# Reshaping a nanobody against a DUF370 protein

The target is a DUF370 domain-containing protein from a Bacillota bacterium: MFLHVGAEVSVCGEDIIGIFDYRLFKSESFQEFLAFSRWTSEIITLEGATKSIVISDGKIYLTPVTPSTLVRRWRRGREEAAWN

The starting nanobody is: QVQLQESGGGLVQAGGSLRLSCAASGNISSIFEMGWYRQAPGKERELVASIFSSGSTGYADSVKGRFTISRDNAKNTVYLQMNSLKPEDTAVYYCAAFSLSDLPSGRGTSNPFNYWGQGTQVTVSS

The two are predicted to dock like this:
Amino acid sequence: MFLHVGAEVSVCGEDIIGIFDYRLFKSESFQEFLAFSRWTSEIITLEGATKSIVISDGKIYLTPVTPSTLVRRWRRGREEAAWN
Amino acid sequence: QVQLQESGGGLVQAGGSLRLSCAASGNISSIFEMGWYRQAPGKERELVASIFSSGSTGYADSVKGRFTISRDNAKNTVYLQMNSLKPEDTAVYYCAAFSLSDLPSGRGTSNPFNYWGQGTQVTVSS
């Protein structure tokens, strides 16, 4: 299943580790994680003011779609996958 | 808006040292990360070192142990201390800043930095 994270971009749902509010950037522990991840993960900035951080295997997406919208889309996709 | 001004580039013999400076001005309270990129002739820009507002740092493998990034918050200035320089370090070095308060212009890229300096040349002779 794929999660639409904004613009024309969709992410394989099985690769998603977490969906976070952009204000997580202010966290010192998250900044330490990013300092490490800068060199091991691709950071992808989607058009628009960033509202969410989507962490997936090997990629970090900065997306204008809100965390609540992404979580709702993600939950719906998981429910569909569980029945298939 | 954020303005970045680099200084400190120049010509140096292999094994020598240089210290680059990047002074930030404007809406600097919104800066989350600053970093140094370099671009050698015929190559793409590569991230060399970065420092976060928290003080956390990261380095490319090619410069670990030789380059140190640091910040002086009172002067709003980031430094790149480059030691044990090699001819392959020859490049234009760019200061860059990542601000979350401004709309990003990148589209599906691995480069989130939205402000850039003009660049400073570093040349290391063999």

The site combines a helical face of the target, including F25, Q31, L34, A35 and R38, with a strand carrying I43 and T45 and the neighbouring loops. The nanobody's CDR1 and CDR2 meet the helical face, its framework rests against target R38 and W39, and CDR3 reaches along the strand. Numbering is sequential along each chain and follows no antibody scheme.

All structures and effects of replacements described here are computed rather than measured. Each variant is compared with the baseline, the best design up to that point.

## 1. What does P112Y do in CDR3?

The variant is predicted to bind much better and becomes the baseline. Proline lies against target R38 and I43; tyrosine keeps both and also reaches L62. The larger ring probably covers this hydrophobic patch more fully. Elsewhere, binder L100 gains target T50, while binder F32 trades target Q31 and L34 for K26.

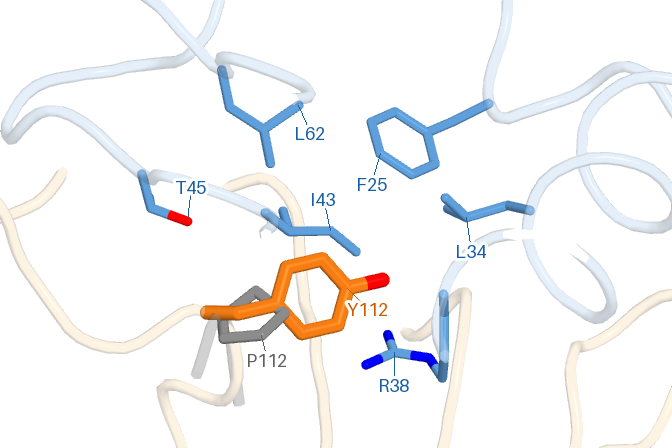
P112Y near target R38, I43 and L62, with the old side chain gray, the new one orange and target residues blue. Throughout, dashed lines are the polar contacts of just the one model drawn; the text follows the consensus of the predictions, so the two can differ.

## 2. How do F32M, F52H and R107L fare together?

The modelled interaction gets much weaker, so the baseline stays. The replacements span all three CDRs: F32 normally touches target F25 and K26, F52 covers target Q31, L34 and A35, and the R107 backbone hydrogen-bonds to target E47. The variant cannot be placed reliably, and no single replacement can be blamed.

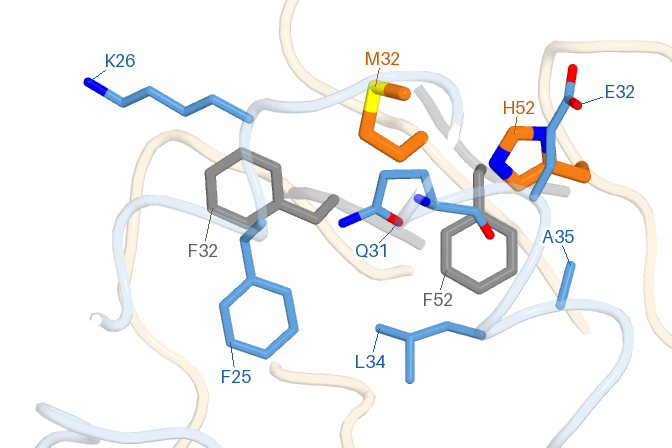
F52H and F32M with target F25, K26, Q31, L34 and A35.

## 3. What follows from F52Y in CDR2?

It is predicted to bind worse and is not kept. Tyrosine retains phenylalanine's contacts with target L34 and A35 but loses Q31, suggesting that the added hydroxyl shifts the ring on the helix. A new hydrogen bond from binder Y37 to target R38 apparently does not compensate.

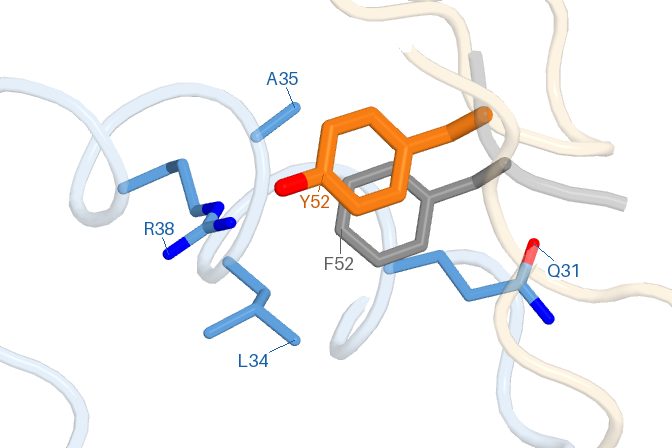
F52Y beside target Q31, L34, A35 and R38.

## 4. What about F52L at the same position?

This variant is expected to be a much weaker binder, so phenylalanine stays. Leucine still meets target Q31 and A35 but no longer reaches L34. Hydrophobicity alone seems insufficient here, perhaps because a branched side chain cannot cover the helix as a flat ring does.

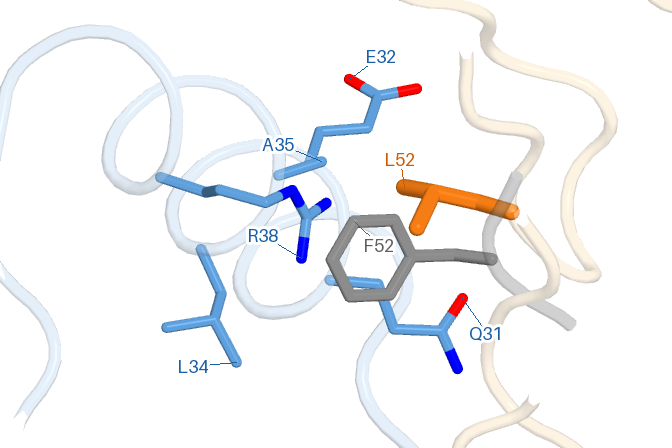
F52L with target Q31, L34 and A35.

## 5. What happens with G58S in CDR2?

The modelled interaction gets stronger, and G58S joins P112Y in the baseline. Glycine only grazes target A35 and W39, whereas serine hydrogen-bonds to the A35 backbone and rests against R38. Its small hydroxyl plausibly anchors this edge of the interface. Backbone hydrogen bonds also appear from binder S53, Y59 and P104 to target Q31, W39 and G48, respectively.

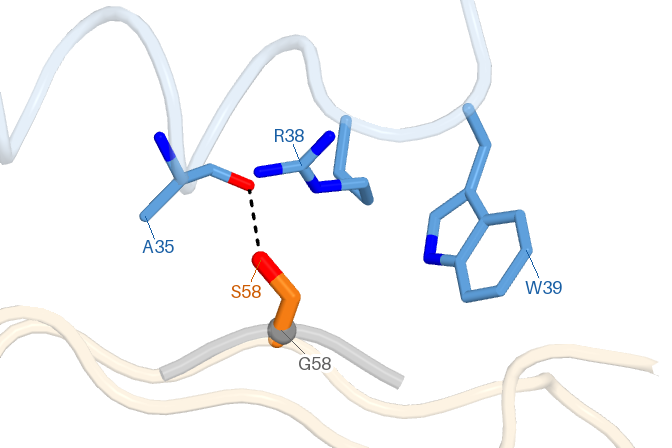
G58S beside target A35, R38 and W39.

## 6. How does L100G in CDR3 compare?

It is expected to be a weaker binder, and the baseline is unchanged. Leucine sits against target F25 and T50, while glycine finds no lasting contact in this variant. The recently gained backbone bonds of binder S53 and P104 also disappear. Removing the side chain seems to cost packing with nothing gained in return.

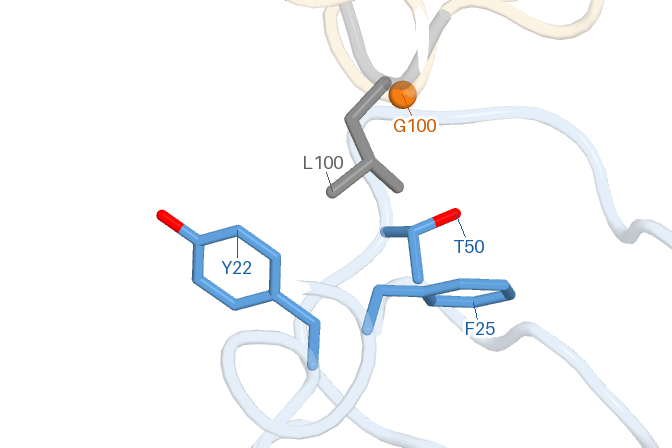
L100G near target Y22, F25 and T50.

## 7. What comes of combining Y59K, L100F and G108K?

The combination is predicted to bind much worse and is dropped. In CDR3, F100 keeps leucine's partners and adds target Y22. However, K59 in CDR2 loses the backbone bond to target W39, and K108 in CDR3 loses those to target E47. Neighbouring backbone bonds go too, suggesting a displaced CDR3, though the individual effects cannot be separated.

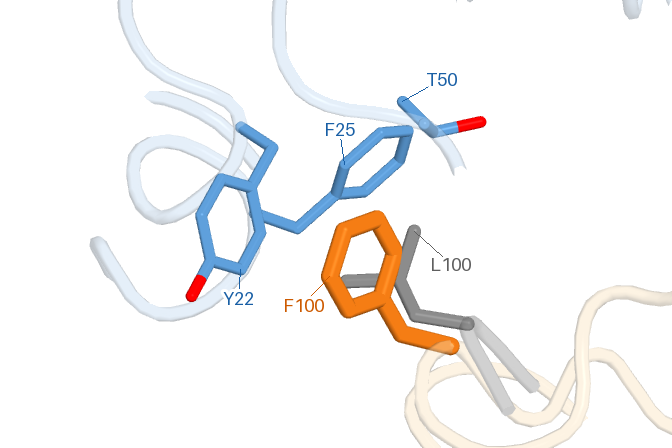
L100F with target Y22, F25 and T50.

## 8. What is the effect of S50A in CDR2?

The modelled interaction gets weaker, so serine remains. It only brushes target R38, and alanine has no consistent target partner. Small contacts are even gained elsewhere, so the contacts do not readily explain this result.

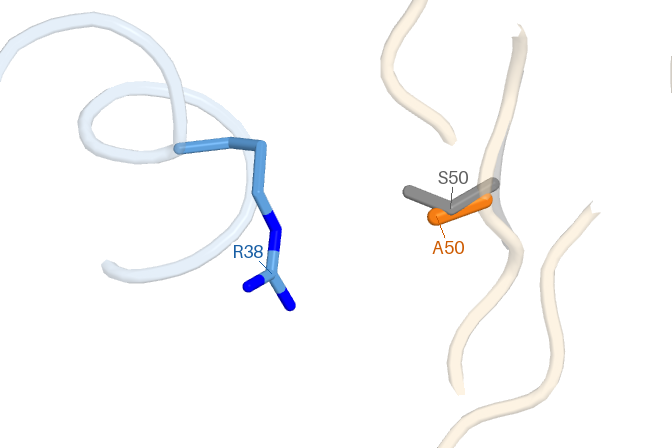
S50A beside target R38.

## 9. How does the design respond to F52A?

It is predicted to bind much worse, and the replacement is discarded. No dependable bound arrangement emerges. A methyl group presumably cannot stand in for the ring that spans target Q31, L34 and A35.

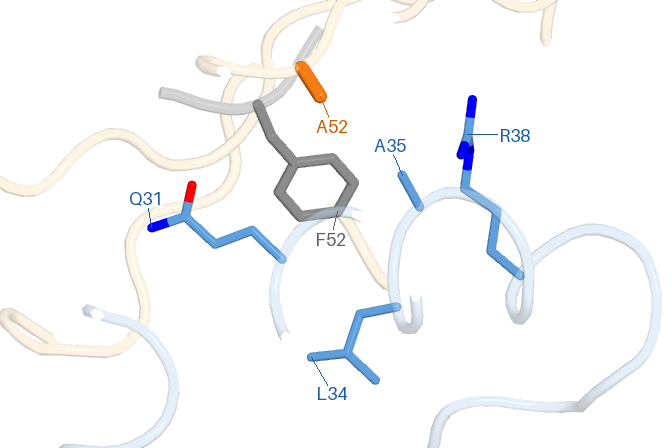
F52A with target Q31, L34, A35 and R38.

## 10. What do P104D, G106A and Y112P do to CDR3?

A much weaker binder is expected, and none is kept. D104 loses proline's backbone bond to target G48, while position 106 stays at the fringe of the interface. P112 keeps target I43 but loses L62, and the loop's backbone bonds to target E47 vanish. Undoing P112Y probably contributes, but its share is not isolated here.

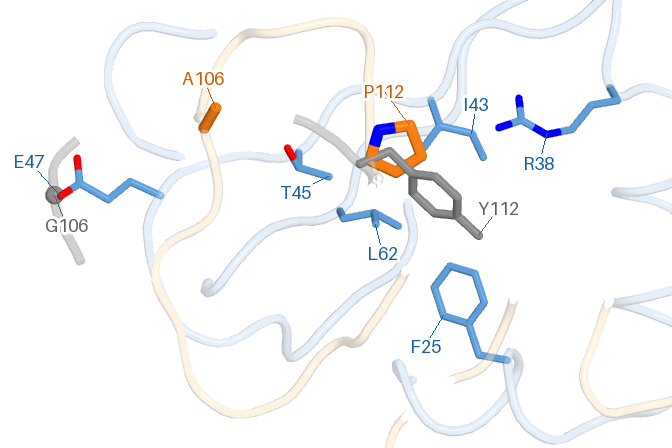
Y112P and G106A with target I43, T45, E47 and L62.

## 11. Where does S54D in CDR2 lead?

The modelled interaction becomes much weaker, leaving the baseline as it is. Serine touches target E28 and hydrogen-bonds to Q31 through both side chain and backbone. Aspartate may be repelled by target E28 and nearby E32, although the variant's placement is too uncertain to confirm this.

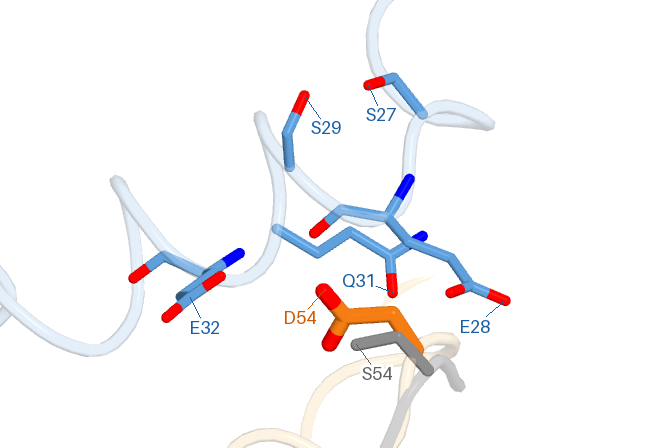
S54D, with the variant laid onto the earlier design's pose, near target E28, Q31 and E32.

## 12. What changes with F52T?

This variant is predicted to bind much worse and is set aside. Threonine touches target Q31 and hydrogen-bonds to it, but gives up L34 and A35. Binder Y59 also loses its bond to target W39. The new polar contact appears a poor exchange for broad nonpolar coverage.

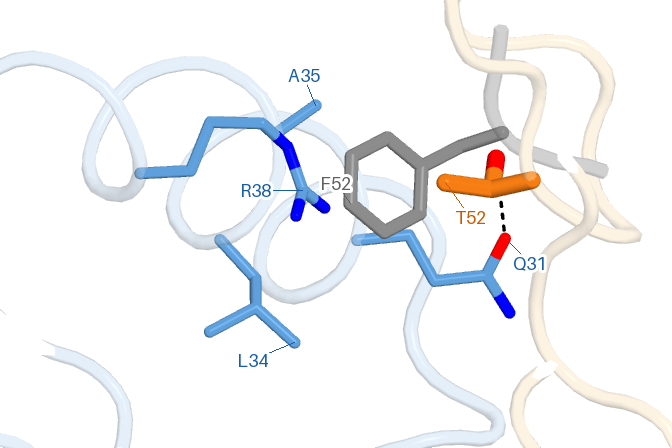
F52T beside target Q31, L34 and A35.

## 13. How does S110D in CDR3 fare?

It is expected to be a weaker binder, so serine stays. In the baseline, S110 pairs backbone to backbone with target T45, whereas aspartate holds no stable contact. The loop also loses backbone bonds to target E47 and G48, suggesting that a side-chain replacement can disturb pairing along a whole stretch.

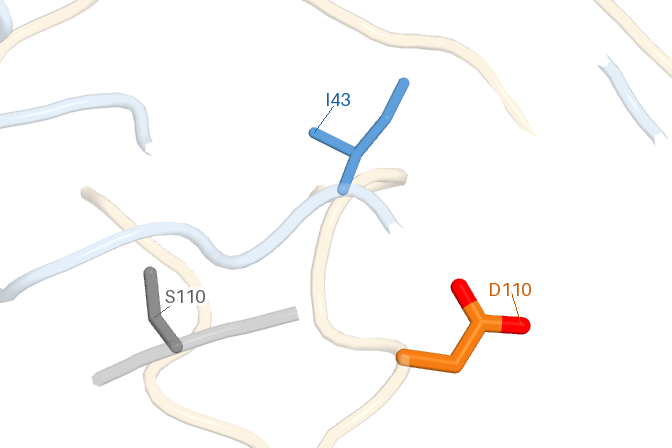
S110D near target I43, with the old binder laid onto the new pose.

## 14. What results from S54G, L100G and L103R together?

The variant is predicted to bind better, and all three enter the baseline. In CDR2, G54 loses serine's side-chain contacts but keeps the backbone bond to target Q31. In CDR3, G100 exchanges leucine's packing for backbone hydrogen bonds to target Y22 and T50, and position 103 moves from target A49 and T50 to T45. Binder F32 and F98 both gain target Y22.

L100G alone is predicted to bind worse, so context evidently matters. The combination may let CDR3 settle closer to the target, but no one replacement can take the credit.

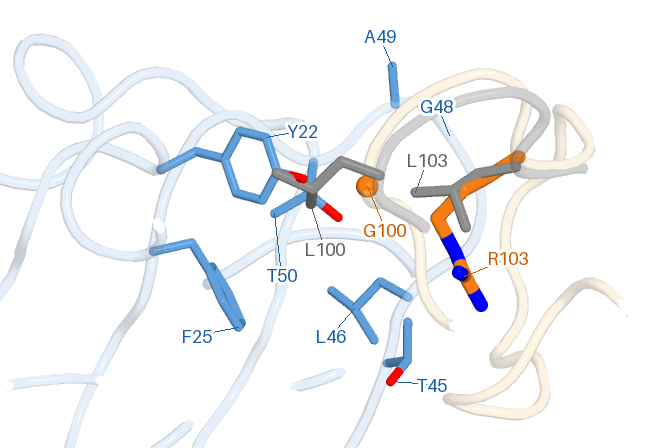
L100G and L103R with target Y22, F25, T45, A49 and T50.

## 15. What does S110H do in this setting?

The modelled interaction gets weaker, and serine is retained. Histidine only skims target T45, losing the backbone pairing, and binder G108 loses a bond to target E47. New hydrogen bonds from CDR2 to target R38 and W39 apparently do not offset this. As with aspartate, the loop seems to pair better with a small, neutral residue here.

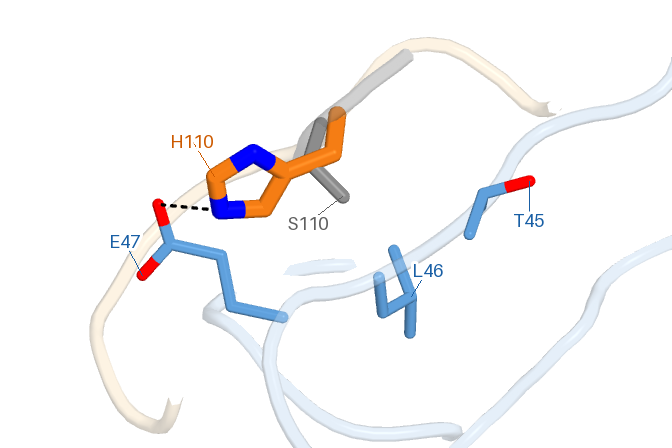
S110H beside target T45, L46 and E47.

## 16. How does R103H in CDR3 compare?

Predicted binding is about the same, so the baseline keeps arginine. Histidine preserves the contact with target T45 and adds a hydrogen bond to T50, while binder S58 loses touch with target R38. Arginine's length and charge therefore seem dispensable.

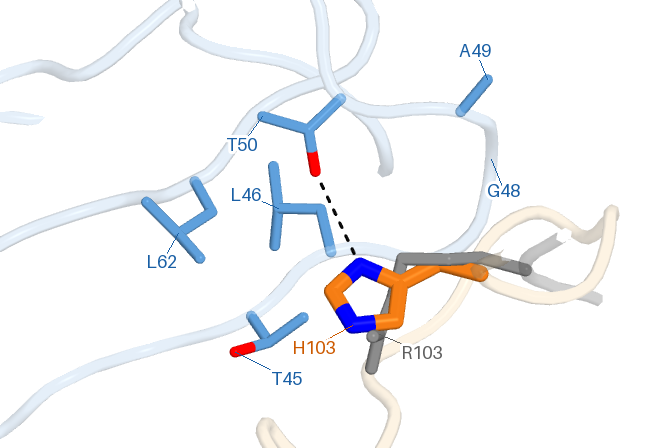
R103H with target T45, G48, A49 and T50.

## 17. What happens when S50P, F52S and R107K are combined?

The result is expected to be a much weaker binder and is not adopted. In CDR2, P50 settles against target R38 and W39, while S52 hydrogen-bonds to target Q31 but loses L34 and A35. In CDR3, K107 keeps the backbone bond to target E47. Loss of the ring is a likely contributor, given the other replacements at position 52, but this variant does not isolate it.

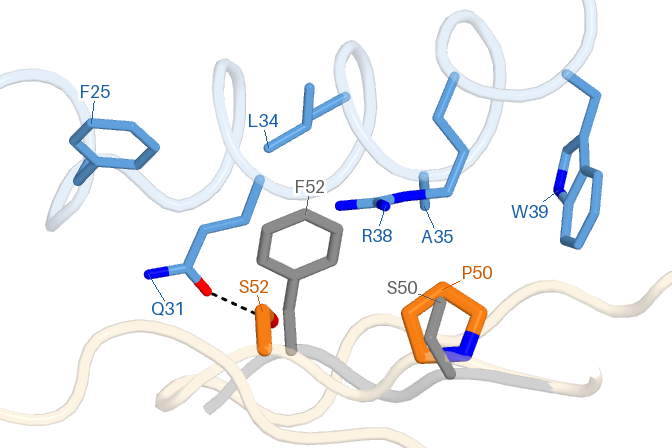
F52S and S50P with target Q31, L34, A35, R38 and W39.

## What does this target want from a binder?

The best design overall is variant 14, which carries S54G, G58S, L100G, L103R and P112Y and is predicted to bind much better than the starting nanobody.

Its sequence is: QVQLQESGGGLVQAGGSLRLSCAASGNISSIFEMGWYRQAPGKERELVASIFSGGSTSYADSVKGRFTISRDNAKNTVYLQMNSLKPEDTAVYYCAAFSGSDRPSGRGTSNYFNYWGQGTQVTVSS

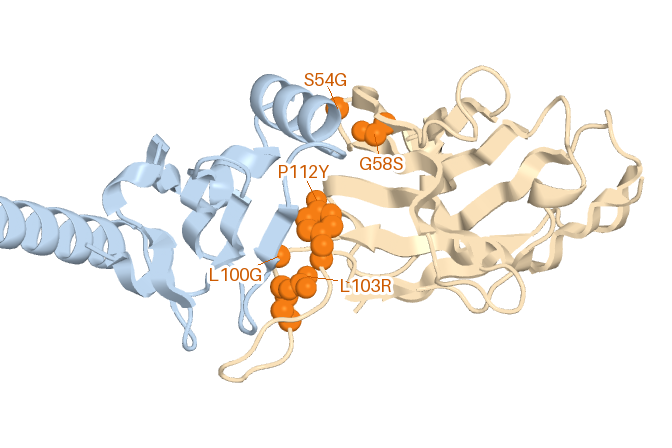
The whole final complex, with the target pale blue, the binder pale orange and side chains that differ from the start as orange spheres.

The predictions favor aromatic side chains over the target's hydrophobic patches: phenylalanine at binder position 52 against target Q31, L34 and A35, and tyrosine at 112 against target I43 and L62. Binder F32 and F98 cover target Y22 and F25. Around target R38 and W39, the modelled interface uses a salt bridge from binder E33 and framework packing from L47 and A60, with serine favored at binder positions 50 and 58.

They also favor a CDR3 whose backbone can hydrogen-bond along target T45 to T50, through binder G100, P104, R107, G108 and S110. Glycine at 100 is favored only in the company of G54 and R103, while position 103 accepts arginine or histidine about equally.

The predictions argue against replacing binder F52, even with tyrosine or leucine, against aspartate at 54 beside the target's glutamates, and against larger or charged residues at 110. An added contact elsewhere is unlikely to repay the loss of aromatic packing or backbone pairing.